Researcher: The target is an RNA-binding protein from unclassified Candidatus Eisenbacteria, with the sequence: MEPAGGVLARVLRDLGLERDVLGWKAVQEWPRLVGARVARHARAVAYREGTLHVEVEGSAWMHELGFLKRELIRKINQQLDSGVVRDVRFVLPHGGGWK

The starting minibinder is: PSFVEKAKELLYELLPPRHAELVDLVMDAAEKAGVSNDLVIELARFLVENFADDKEEARRRIDELERQQ

Modeller: All structures and binding outcomes here are computed predictions, not assay measurements.

Researcher: The first design changes the binder with E21Y and E42G. E21 lies against target W24 and forms a salt bridge with target R48, while E42 grazes target L8. What happens?

Modeller: Computed binding goes down sharply, and no reliable bound arrangement emerges. Tyrosine gives up the charge pairing and glycine may loosen the binder's third helix, so either could be responsible. The starting design remains the running best.

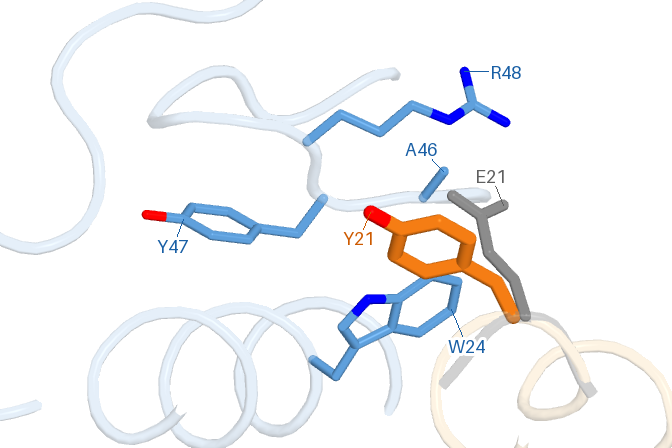
E21Y is laid onto the earlier pose, with the old side chain gray, the new one orange, and target residues including W24 and R48 blue. Throughout, dashed lines are the polar contacts of just the one model drawn; the text follows the consensus of the predictions, so the two can differ.

Researcher: What about L39M with F51E? Binder L39 touches target V11, and F51 rests against target W24, K25 and Q28, with a backbone hydrogen bond to Q28.

Modeller: There is a large drop in computed binding, and the binder's placement becomes uncertain. Trading an aromatic ring for a charge beside target W24 seems the likelier cause, though the changes aren't separated.

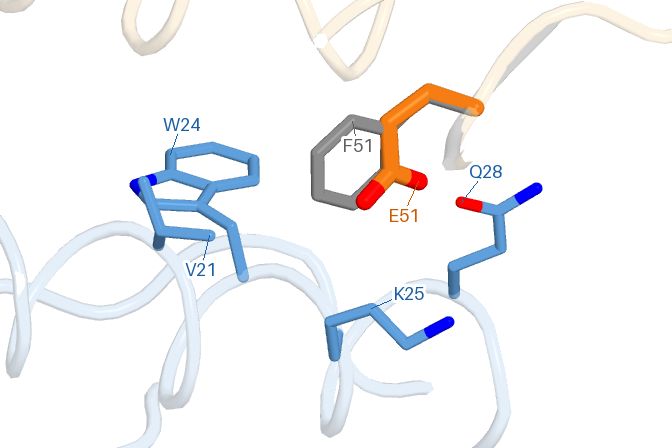
F51E is laid onto the earlier pose near target W24, K25 and Q28.

Researcher: Next come Y12R and L22F. Y12, in the binder's first helix, has no lasting target contact, and L22, in the second, touches target W24.

Modeller: Computed binding goes up, and both changes enter the running best. F22 reaches target D20 and V21 as well as W24, while R12 makes no steady contact. The larger ring probably fills this patch better, although a contribution from R12 can't be excluded.

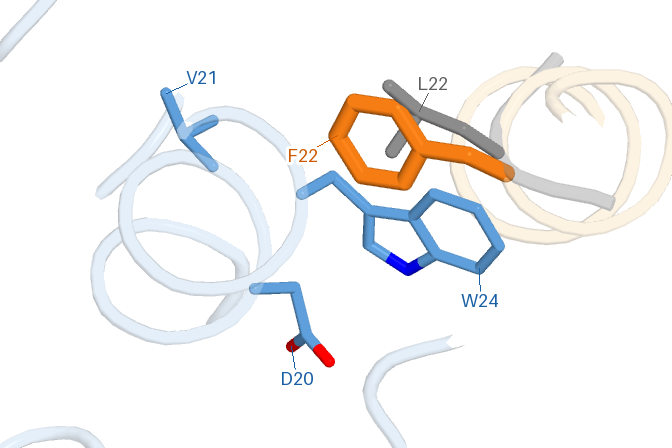
L22F is shown with target D20, V21 and W24.

Researcher: And E42L alone? That glutamate in the binder's third helix only brushes target L8.

Modeller: It raises computed binding and is carried forward. L42 now sits against target L8, plausibly because a nonpolar side chain suits that leucine better than a carboxylate does.

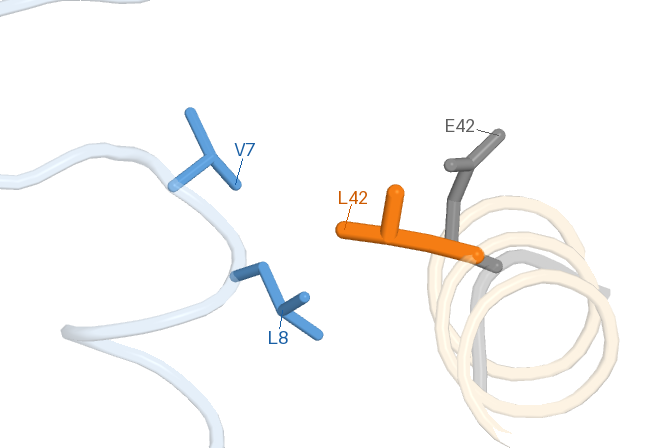
E42L appears beside target V7 and L8.

Researcher: Binder V35, in a loop, makes marginal contact with target L15. How does V35Y fare?

Modeller: Computed binding falls steeply. With no dependable pose there are no contacts to explain it, but the loop may lack room for a ring.

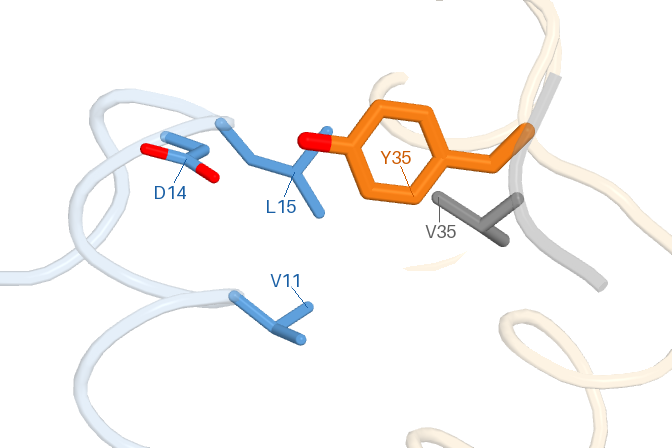
V35Y is drawn with target V11, D14 and L15.

Researcher: Suppose V35Y comes with L43Y. In the running best, V35 skims target L15 and L43 touches target V11.

Modeller: Again computed binding goes far down, with no trustworthy placement. V35Y does that by itself, so this says little about tyrosine at binder position 43.

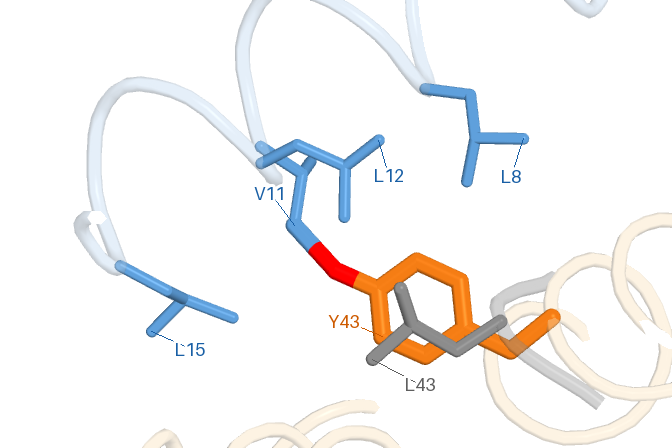
L43Y is shown among target L8, V11, L12 and L15.

Researcher: What of F22W with V35I? Binder F22 contacts target D20, V21 and W24, and V35 lies at the edge of target L15.

Modeller: The pair lowers computed binding greatly and leaves the pose unresolved. Both changes add bulk, so crowding at either site is possible.

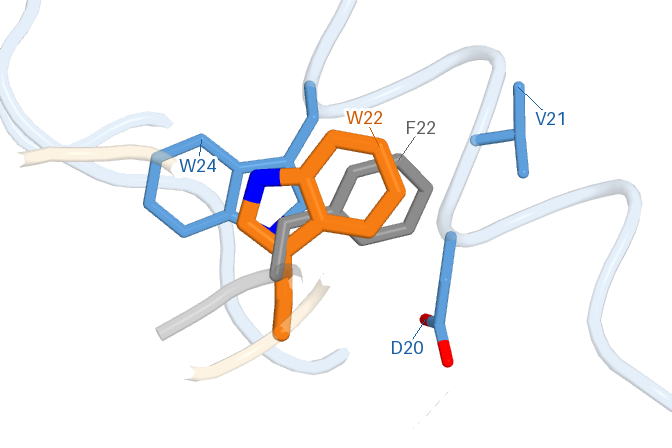
F22W appears with target D20, V21 and W24.

Researcher: A33, in the binder's second helix, just reaches target L15. What does A33W do?

Modeller: Computed binding goes down a long way. The tryptophan does settle against target L15, so the contacts don't explain the loss. Its rigid bulk may be hard to accommodate near the binder's loop.

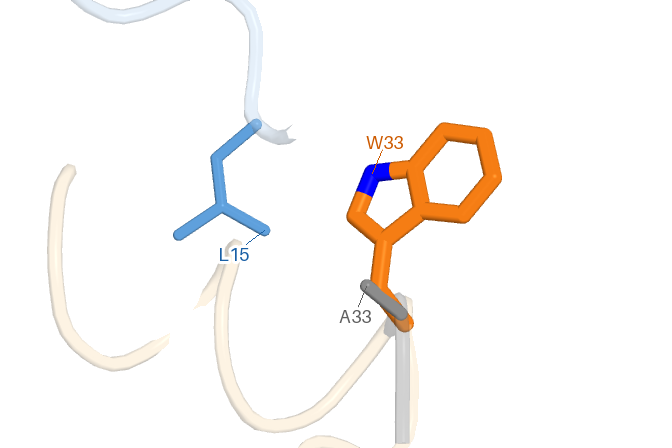
A33W is drawn beside target L15.

Researcher: Then H19F and A29K, in that same helix? H19 lies against target W24 and Q28, and A29 grazes target L15 and L17.

Modeller: Computed binding rises, making this the running best. F19 keeps the histidine's partners, and K29 makes fuller contact with target L15 and L17. A less polar ring may suit target W24, and lysine's hydrocarbon stem can cover leucines, so either change could help.

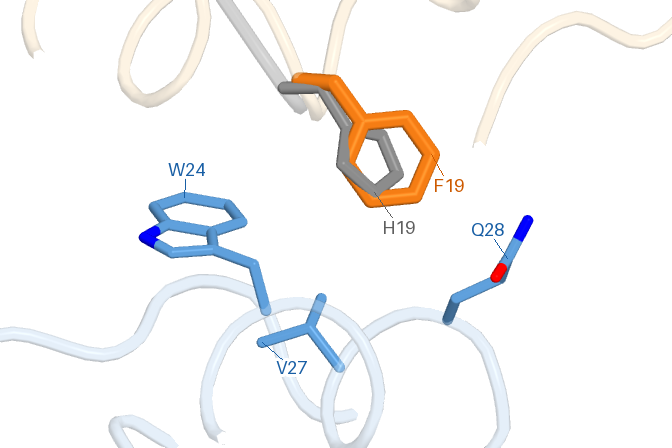
H19F is shown with target W24, V27 and Q28.

Researcher: How about K29A with L39N? Binder K29 leans on target L15 and L17, and L39 on target V11.

Modeller: Computed binding is about level, so the running best stands. A29 has only faint contact with those leucines, N39 still meets target V11, and binder L43 picks up target L15. This hints that F19 matters more than K29, though the accompanying L39N clouds the comparison.

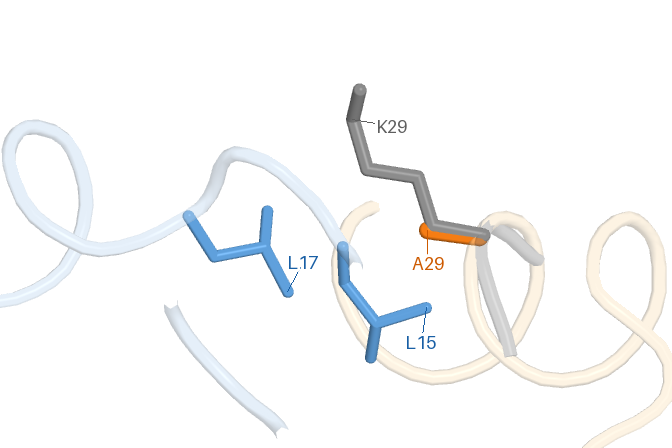
K29A appears next to target L15 and L17.

Researcher: Now F46S and F51Y. Binder F46 sits against target L8, L12 and V21, and F51 against target W24, K25 and Q28.

Modeller: That design sends computed binding down. S46 retains only target L8, and Y51 only target Q28. Serine is probably too small and polar for that nonpolar patch, and tyrosine's hydroxyl may displace the ring, but their shares of the loss are unknown.

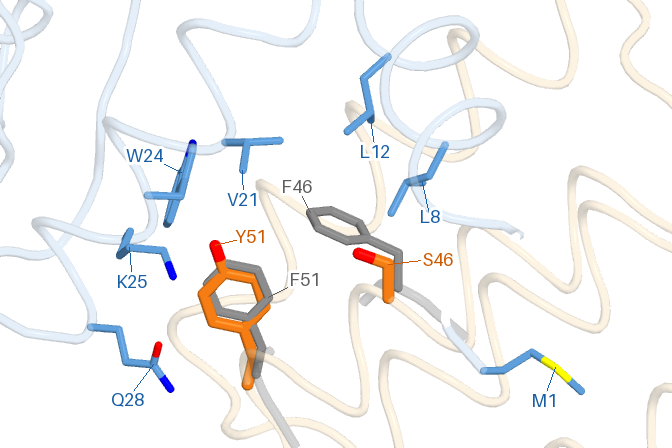
F46S and F51Y are shown with target residues including L8, L12, V21, W24 and Q28.

Researcher: What follows from L39F and L42F? In the binder's third helix, L39 touches target V11, and L42 now touches target V7 and L8.

Modeller: Computed binding drops heavily. F39 stays on target V11, but F42 keeps only target L8, and binder L43 loses target V11. The rings, about a turn apart, may push this helix out of its close fit.

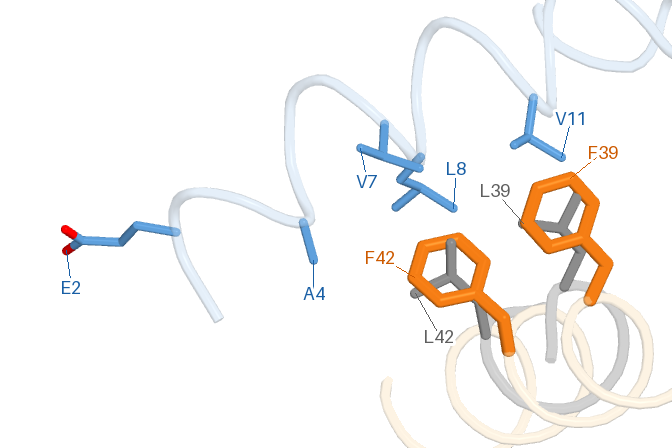
L39F and L42F are drawn near target V7, L8 and V11.

Researcher: And F46I with F51L? These replace the binder rings that meet target L8, L12 and V21, and target W24, K25 and Q28, respectively.

Modeller: The fall in computed binding is large. I46 holds only target L8, and L51 only target Q28. Binder K29 gains a hydrogen bond to the backbone of target G16 but loses target L15, while binder L42 and L43 lose target V7 and V11, respectively. Being nonpolar seems insufficient at one or both sites, where the ring's reach may help seat the whole binder.

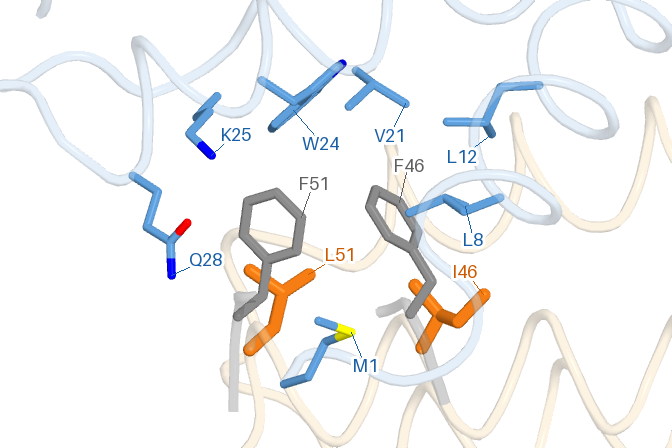
F46I and F51L appear among target L8, L12, V21, W24 and Q28.

Researcher: Take K6R with A33K. Binder K6 has no stable target contact, and A33 brushes target L15.

Modeller: Computed binding hardly moves, and neither change is kept. R6 still has no steady partner, while binder K33 and L43 both engage target L15. Position 33 apparently accepts a flexible chain more readily than tryptophan, yet the added contact brings no evident gain.

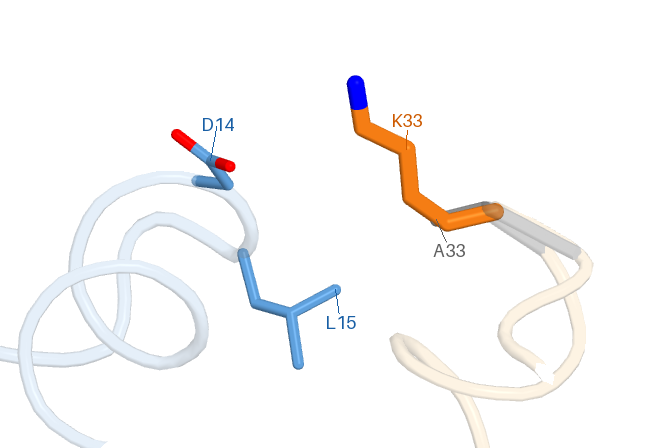
A33K is shown by target D14 and L15.

Researcher: What about E21L alone? Binder E21 touches target W24 and R48, forming a salt bridge with the arginine.

Modeller: Computed binding goes down. L21 keeps target W24 but loses target R48, which suggests that the charge pair is worth more here than added nonpolar surface.

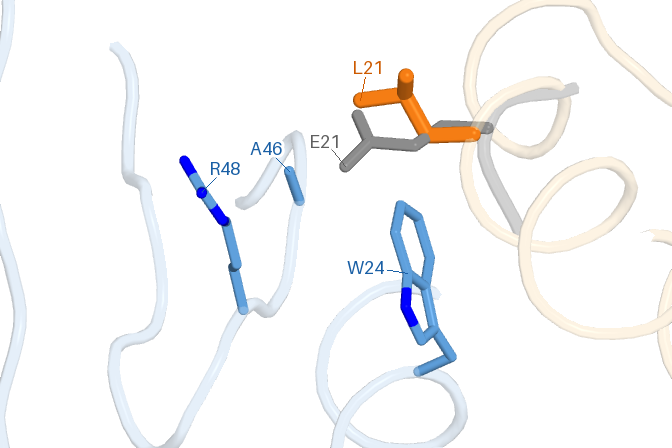
E21L is drawn with target W24, A46 and R48.

Researcher: And F22E, replacing the binder ring that rests on target D20, V21 and W24?

Modeller: It takes computed binding far down. E22 keeps target W24 and forms a salt bridge with target R48, but loses target D20 and V21. Binder R18 gains a backbone hydrogen bond to target R48, and binder V26 and L43 reach target W24 and L15, respectively. However, binder F19 leaves target W24 and Q28, and binder E21 leaves target W24. The new contacts apparently can't repay the lost aromatic packing, and target D20 may repel the added charge.

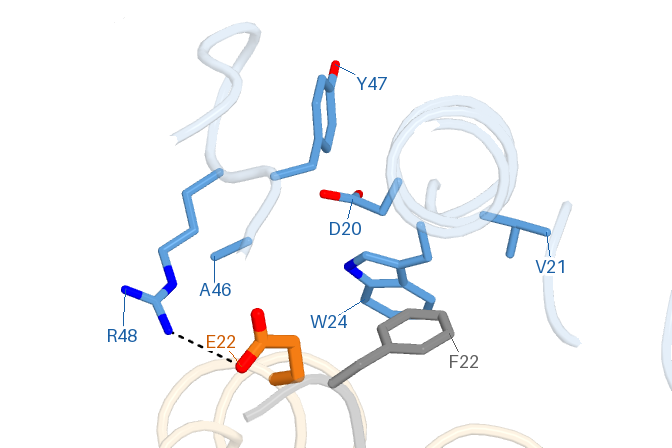
F22E appears with target D20, V21, W24 and R48.

Researcher: Which design is best overall?

Modeller: The one carrying Y12R, H19F, L22F, A29K and E42L. Its computed binding is far above the starting design's, and its interface is predicted with confidence.

Its sequence is: PSFVEKAKELLRELLPPRFAEFVDLVMDKAEKAGVSNDLVILLARFLVENFADDKEEARRRIDELERQQ

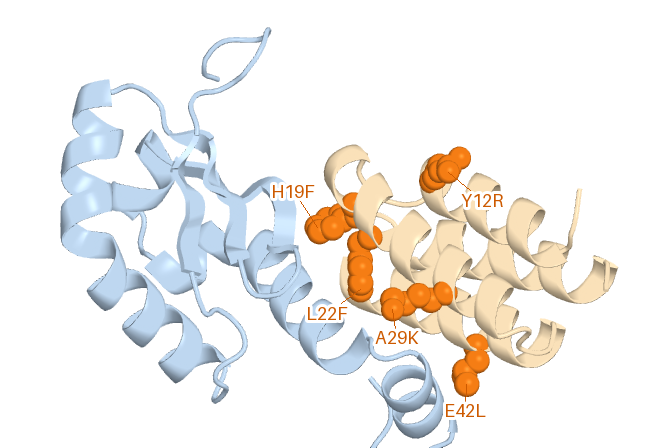
The whole final complex shows the target in pale blue and the binder in pale orange, with side chains that differ from the start as orange spheres.

Researcher: So what does this target want from a binder?

Modeller: The predictions favor a closely fitted, largely nonpolar face. Binder phenylalanines at 19, 22 and 51 gather around target W24, and another at 46 spans target L8, L12 and V21. Leucine suits binder position 42, against target V7 and L8, and glutamate suits 21, paired with target R48. Binder L25, V26 and K29 cover target L17, and L39 and L43 cover target V11, though 29 and 39 appear to allow some variation. Binder N50 adds a backbone hydrogen bond to target Q28.

The predictions disfavor removing the charge at binder position 21, putting glutamate at 22, shrinking 46 and 51 together, placing large rings at 33 or 35, and putting phenylalanine at both 39 and 42. They reward extra contact only in some places, so preserving the aromatic packing and the salt bridge comes first.